Reshaping a minibinder for a zinc-finger domain-containing protein

The target, a zinc-finger domain-containing protein from Alphaproteobacteria: MGGDGLDERVFATVENIVDHGGDAWWLHLSQCRACGQHWLIAQEERIFDEHFLRRLSVDEARRISVNAEWPVEFLSYERVLRTGHALRVRPCVFLEQLSPSLVWAAEDLRKERPDISVEEIALLLGATATQAKRLLAAASSKQGSWWQRTRDRLGW

The starting design, a 68-residue minibinder: QHHHRRLWARIRVTRDDDGNYVVEETYYYADPGGPAEVVESRTSVLPDPPSLDDYIAQAQARAAELEQ

This is the structural model for those sequences.
Amino acid sequence: MGGDGLDERVFATVENIVDHGGDAWWLHLSQCRACGQHWLIAQEERIFDEHFLRRLSVDEARRISVNAEWPVEFLSYERVLRTGHALRVRPCVFLEQLSPSLVWAAEDLRKERPDISVEEIALLLGATATQAKRLLAAASSKQGSWWQRTRDRLGW
Amino acid sequence: QHHHRRLWARIRVTRDDDGNYVVEETYYYADPGGPAEVVESRTSVLPDPPSLDDYIAQAQARAAELEQ
Repeated sequence: MGGDGLDERVFATVENIVDHGGDAWWLHLSQCRACGQHWLIAQEERIFDEHFLRRLSVDEARRISVNAEWPVEFLSYERVLRTGHALRVRPCVFLEQLSPSLVWAAEDLRKERPDISVEEIALLLGATATQAKRLLAAASSKQGSWWQRTRDRLGW
Repeated sequence: QHHHRRLWARIRVTRDDDGNYVVEETYYYADPGGPAEVVESRTSVLPDPPSLDDYIAQAQARAAELEQ
């Protein structure tokens, strides 16, 4: 029960107004059909299945829809992952050390910022430095026949 | 002082070994580049896939309560 709408809480369908999408995450300007509230919604569904939501004022929504003035916090995959890392109470435990999703995430971080360190990648993915090195090595070799043969044998 | 556009909700949806949906919710304040200040979190276990509309409605209601 909310303070402003105490007894009339309404579940509402949001309409997606504008998207800003990289390959690794999606950022939406959305609006509640029932009450008109604008939302910023960032989705990281490759690794962590996380959604980040913030209410937007009308002015903020106009700056996004008219001027493409998205909040900088979610304009890079690294920033999305840093937000998730700062909020997770427990470390993630990955049973599969070299899953395709983790390899792709490590690759995309390096592509986005070529000087990102192994330690930073490890931090963002909830991995050890040793695992991050292995993920980057797997990403580098995916174009060669070794990576394809390894994938085929292991079912990646 | 909390700016109205700075309250965030984080929602994470995973599957457990029984096939249920585990939903983590975190409500927090953050400035760009600053540390997050968590004000509430909870975890739910659901048999069916959660709806984004449900979480947006909950986040809207919770934001209204916290901003009073």

The site centres on an exposed strand of the target. The binder's first strand lies alongside it, with Ala9 and Ile11 making backbone hydrogen bonds to target Leu53 and His51. Binder Trp8 rests in a largely hydrophobic patch that includes target Phe52 and Phe74, while binder Arg10 forms a salt bridge with target Glu50. From the second strand, Tyr28 reaches target Leu87, and the binder's helix runs across target Thr13, Trp39 and Arg55.

All structures and outcomes here come from computational predictions of the interface, and none has been measured. Each variant is built on and compared with the best design so far, called the reference.

1. Binder Val13 to Tyr leaves the modelled interface about level. Valine, on the first strand, only grazes target Asp49. Tyrosine reaches target Leu6, and its backbone forms a hydrogen bond with that of Asp49. These added contacts bring no clear benefit, so the starting design remains the reference.

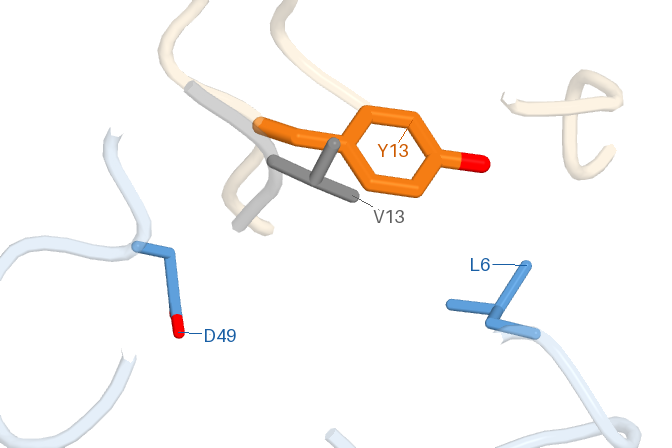
Binder Val13 to Tyr, with the old side chain in gray, the new one in orange, and target Leu6 and Asp49 in blue. Each close-up shows one of several predicted models, with close polar atoms joined by dashes; the text follows the consensus of the predictions, so the two can differ.

2. With binder Leu7 to Glu and Ile11 to Lys, the modelled interface deteriorates sharply. In the reference, Leu7 sits in a loop at the edge of target Leu53 and Arg54, and Ile11 lies against Leu53. The variant has no reliable placement on the target. Putting charges beside a hydrophobic side chain may be costly, but either substitution could be responsible, and neither is kept.

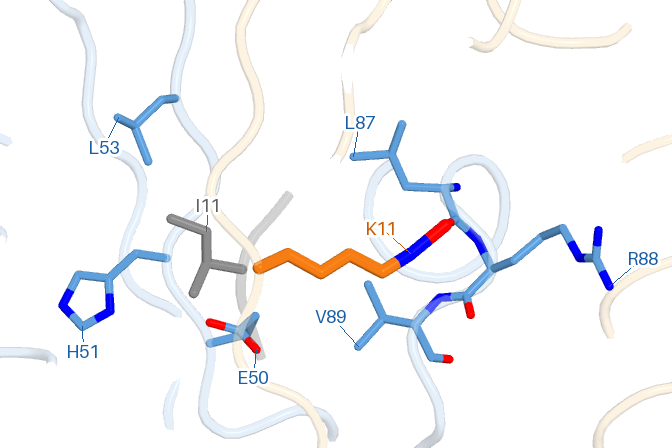
Binder Ile11 to Lys, shown with target Glu50, His51, Leu53 and Leu87.

3. Binder Leu7 to Trp makes the modelled interface deteriorate severely. Leucine has only glancing contact with target Leu53 and Arg54, yet with tryptophan the binder's position becomes uncertain. The large ring may not fit this loop, although the contacts do not establish a cause. Leucine stays.

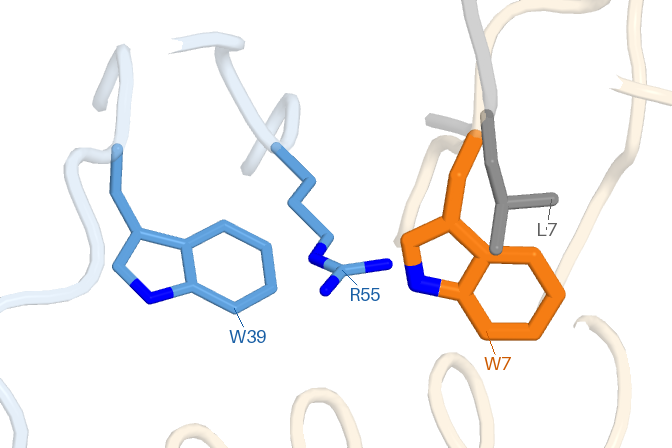
Binder Leu7 to Trp, shown with target Trp39 and Arg55.

4. Binder Ala9 to Thr improves the modelled interface. This first-strand position keeps its backbone hydrogen bond to target Leu53 but no longer packs against that residue. Elsewhere, binder Arg10 gains contact with target Arg88, and binder Tyr28 with target Thr83. Threonine branches close to the backbone and suits strands, so it may help seat the sheet. This variant becomes the reference.

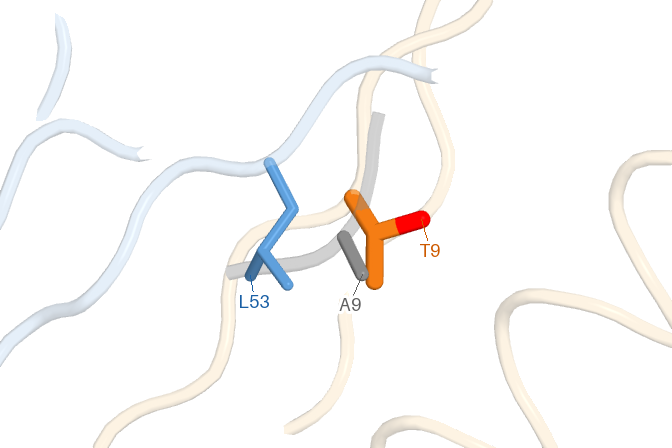
Binder Ala9 to Thr beside target Leu53.

5. Pairing binder Ile11 to Leu with Glu40 to Ala causes the modelled interface to deteriorate. Leucine preserves the backbone bond to target His51 but loses the packing against Leu53, and binder Tyr28 parts from target Thr83. Position 40, on the third strand, has no persistent target contact in either form. That suggests side-chain shape at position 11 matters, though the pair does not isolate it. Both are dropped.

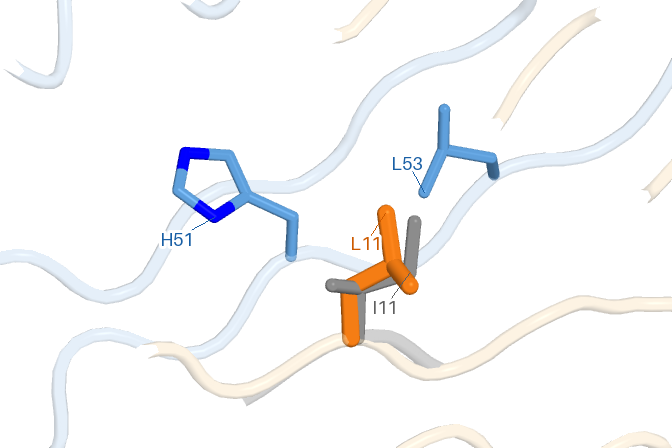
Binder Ile11 to Leu, with target His51 and Leu53.

6. After binder Val38 to Leu and Ala63 to Tyr, the modelled interface deteriorates. On the helix, tyrosine turns a faint contact with target Arg55 into packing against both Arg55 and Trp39. On the third strand, leucine gives up valine's light touch on target Leu87. Contacts with target Val72 and Gln37 also disappear, perhaps because the added bulk disturbs the fit. The reference is unchanged.

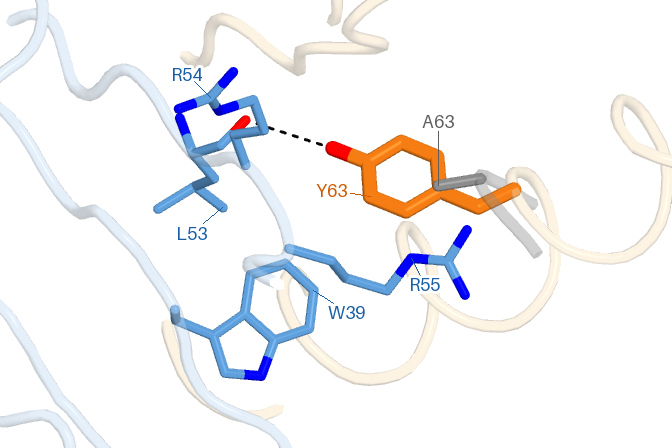
Binder Ala63 to Tyr, with target Trp39, Leu53, Arg54 and Arg55.

7. Binder Tyr28 to Val brings a large deterioration in the modelled interface. Tyrosine spans Thr83 and Leu87 on a target helix, whereas valine reaches only Leu87. The binder shifts, bringing its Trp8 against target Leu87 and its Val38 against target Val89. The aromatic ring seems to fill a space that a short side chain cannot, and Tyr28 is retained.

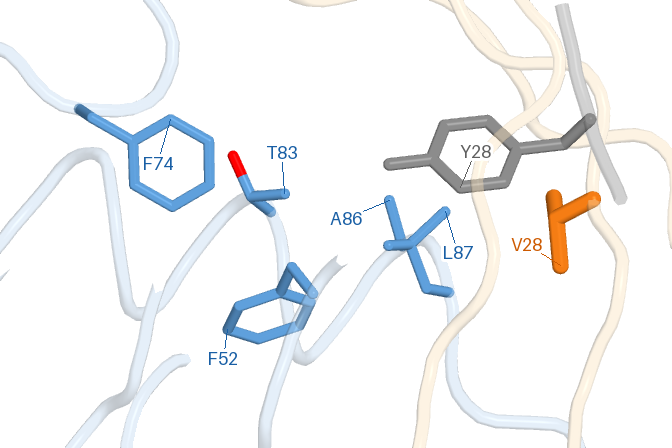
Binder Tyr28 to Val, with target Phe52, Phe74, Thr83 and Leu87.

8. With binder Ile11 to Gln, the modelled interface deteriorates steeply. Isoleucine covers target Leu53 right beside the backbone pairing with His51, and the glutamine variant finds no dependable docking arrangement. A polar amide is probably a poor partner for that nonpolar surface. This substitution isolates position 11 as sensitive, and isoleucine stays.

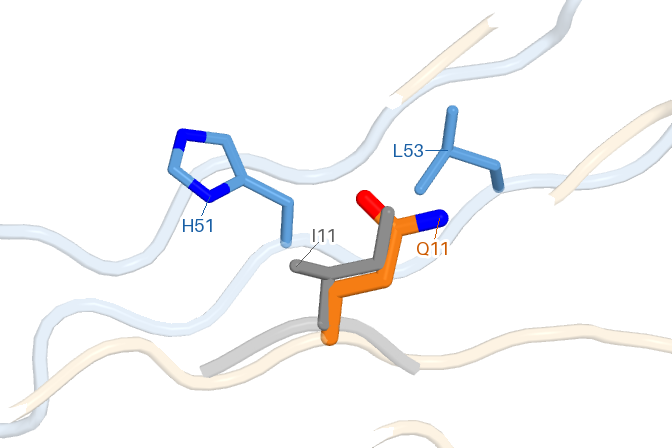
Binder Ile11 to Gln, overlaid on the earlier design's pose, with target His51 and Leu53.

9. Binder Arg6 to Trp makes little difference to the modelled interface. The loop arginine forms salt bridges with target Glu60 and Glu73 but also lies against the like-charged Arg54. Tryptophan packs against Arg54 and Glu60 without carrying a charge. Losing attraction and repulsion together may roughly balance out, and the reference keeps Arg6.

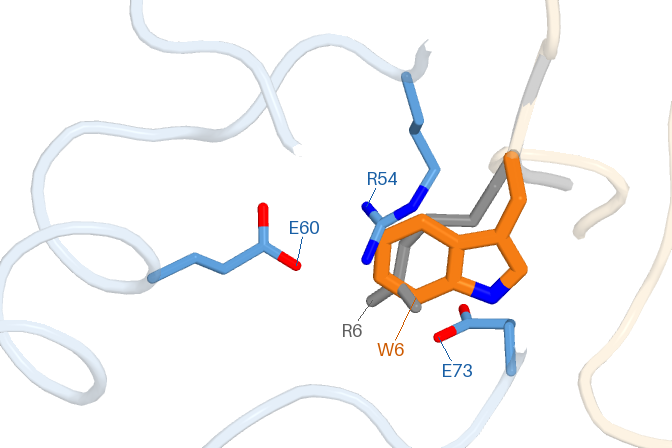
Binder Arg6 to Trp, with target Arg54, Glu60 and Glu73.

10. Binder Ile11 to Val comes with Leu52 to Tyr, and the modelled interface deteriorates. Valine retains the contacts with target His51 and Leu53. On the helix, tyrosine extends leucine's contact with target Val10 to Phe11, Thr13 and Val14. Across the site, however, binder Arg10 loses target Arg88 and binder Tyr28 loses target Thr83. Either substitution might unsettle the sheet, and neither is carried forward.

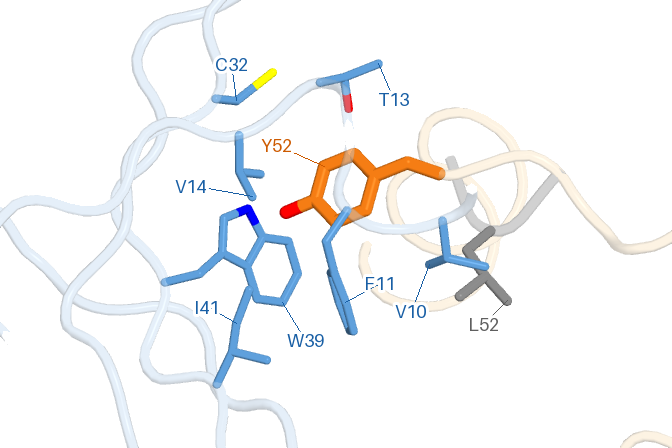
Binder Leu52 to Tyr, with the old binder overlaid on the new pose, near target Val10, Phe11, Thr13 and Val14.

11. Combining binder Pro32 to Leu with Ile56 to Arg makes the modelled interface deteriorate drastically. The loop proline had rested on target Val72 and Glu73, and the helix isoleucine on target Phe11, Val14, Trp39 and Leu53. The variant cannot be placed with confidence. A charge in that hydrophobic cluster is a plausible cause, though losing the rigid proline could contribute. Both are discarded.

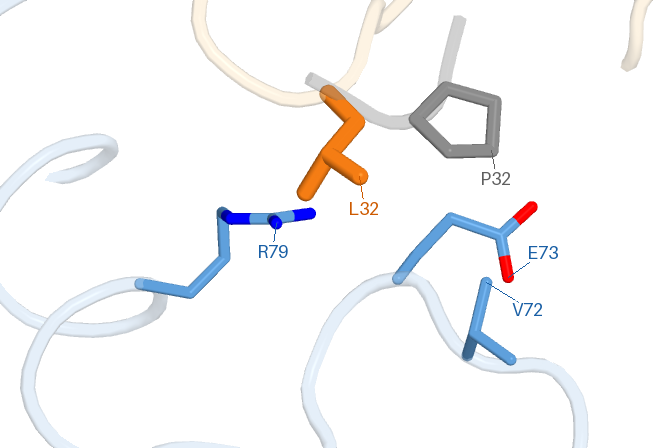
Binder Pro32 to Leu, overlaid on the earlier design's pose, with target Val72, Glu73 and Arg79.

12. Binder Arg10 to Val leads to a major deterioration of the modelled interface. Arginine pairs with target Glu50 and lies along Phe52, Leu87 and Arg88, while valine keeps only the Phe52 contact. Valine is a good strand residue, but this position appears to need reach, positive charge or both. Arg10 remains.

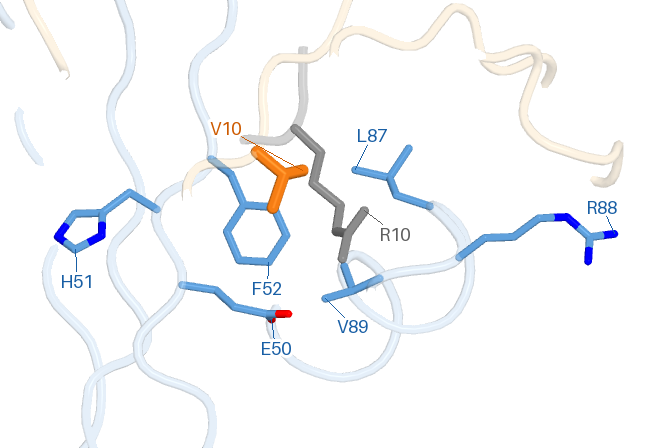
Binder Arg10 to Val, with target Glu50, Phe52, Leu87 and Arg88.

13. With binder Pro32 to Glu and Ile56 to Tyr, the modelled interface holds roughly steady. Glutamate still touches target Val72, though no longer Glu73. Tyrosine keeps target Val14 and Leu53 and exchanges Phe11 and Trp39 for Ile41. Proline is therefore replaceable in this pairing, and a ring may satisfy the hydrophobic patch where arginine does not. The reference stays as it is.

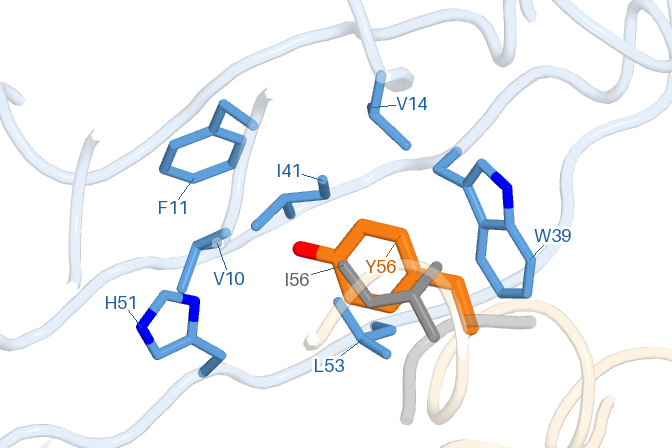
Binder Ile56 to Tyr, with target Phe11, Val14, Trp39, Ile41 and Leu53.

14. Binder Pro50 to Glu and Gln60 to Leu, both in the helix, greatly improve the modelled interface. Glutamine touches target Gln37 and Trp39, whereas leucine rests on Trp39 alone, a natural match of hydrocarbon and aromatic ring. Position 50 makes no lasting target contact either way, but replacing proline could alter the start of the helix. Binder Asp53 trades its hydrogen bond to target Thr13 for a salt bridge with Arg9, binder Leu52 leaves target Val10, and binder Ala64 meets target Arg55. The helix appears to resettle, and neither substitution can take sole credit. Both join Thr9 in the new reference.

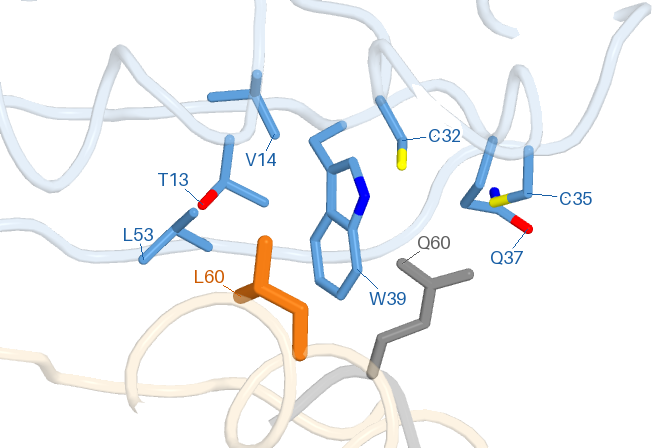
Binder Gln60 to Leu, with target Thr13, Val14, Gln37, Trp39 and Leu53.

15. Under binder Tyr28 to Val and Leu60 to Thr, the modelled interface deteriorates heavily. Threonine still touches target Trp39, but valine again loses target Thr83, and binder Arg10 comes away from target Phe52 and Leu87. Since Tyr28 to Val is damaging by itself, this says little about threonine at position 60. Neither is adopted.

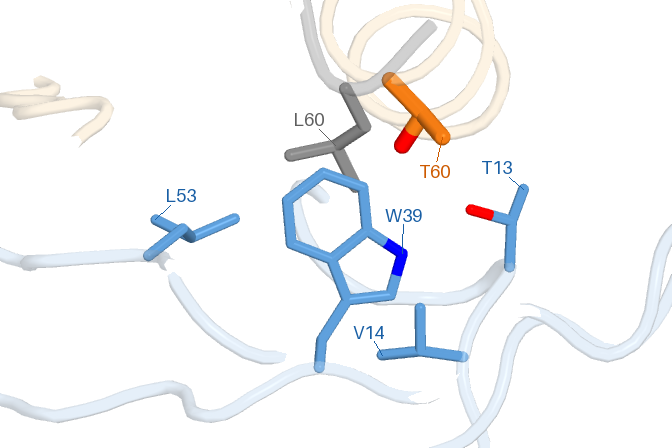
Binder Leu60 to Thr, with target Thr13, Val14, Trp39 and Leu53.

16. Binder Arg6 to Tyr together with Ile56 to Asn produces a sharp deterioration in the modelled interface. In the current reference, Arg6 pairs with target Glu60 and hydrogen bonds to the backbone of Arg55, while Ile56 now lies on target Val10. The variant has no trustworthy pose. The earlier tolerance of an aromatic at position 6 points toward the polar asparagine, but that comparison used a different reference. Both original residues stay.

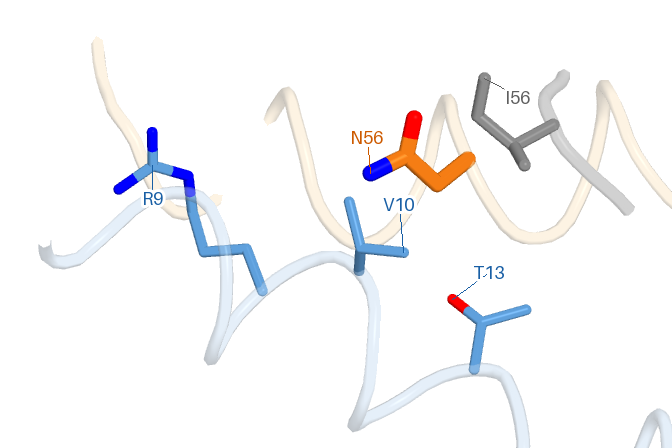
Binder Ile56 to Asn, with target Arg9, Val10 and Thr13.

17. With binder Val13 to Met and Thr14 to Asn, the modelled interface deteriorates. Like tyrosine before it, methionine packs against target Leu6 and gains a backbone hydrogen bond with Asp49. Asparagine loses threonine's faint contacts with those residues, and contacts with target Val72 and Arg55 are lost at binder Pro32 and Ala64. Removing neighbouring strand-favoring residues may outweigh the local gain, so the pair is not kept.

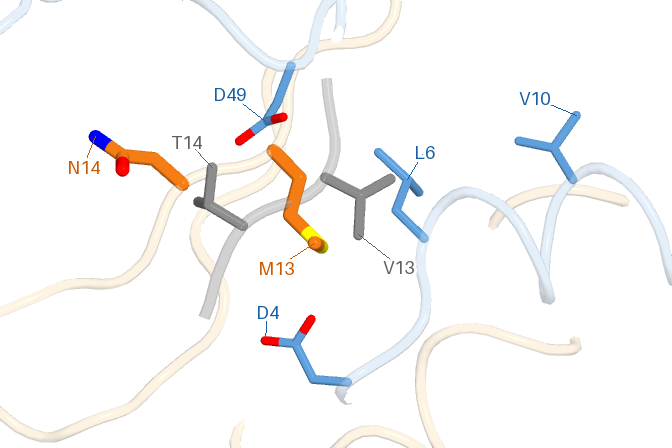
Binder Val13 to Met and Thr14 to Asn, with target Asp4, Leu6, Val10 and Asp49.

The best design overall carries Ala9 to Thr, Pro50 to Glu and Gln60 to Leu. Its modelled interface is greatly improved over the start and is predicted with confidence.

Its sequence: QHHHRRLWTRIRVTRDDDGNYVVEETYYYADPGGPAEVVESRTSVLPDPESLDDYIAQALARAAELEQ

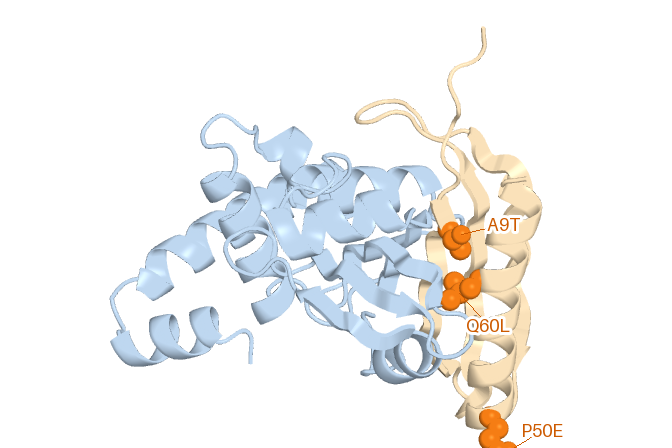
The whole final complex, with the target in pale blue, the binder in pale orange, and side chains that differ from the start as orange spheres.

For this target, the predictions favor a binder strand that pairs with the backbone of target His51 and Leu53. Along it, they prefer threonine to alanine at position 9, a long, positive arginine at 10 for target Glu50 and Phe52, and isoleucine at 11 against target Leu53. Binder Tyr28 supplies a ring that spans target Thr83 and Leu87. Binder Trp8 covers target Phe52 and Phe74, although no variant tests its importance.

On the binder's helix, the favored arrangement combines Glu50 with a hydrophobic Leu60 over target Trp39, and keeps a largely nonpolar side chain at position 56. Acidic Asp53 and Glu67 flank this patch, pairing with target Arg9 and Arg55.

The predictions argue against shortening binder Arg10 or Tyr28 to valine, placing tryptophan at 7, or putting a polar residue at 11. Paired substitutions suggest the same caution about charged or small polar residues at 56. Larger side chains at 13, 52 and 63 add local contacts without improving the variants that carry them, so a new contact is best judged by how the rest of the modelled interface responds.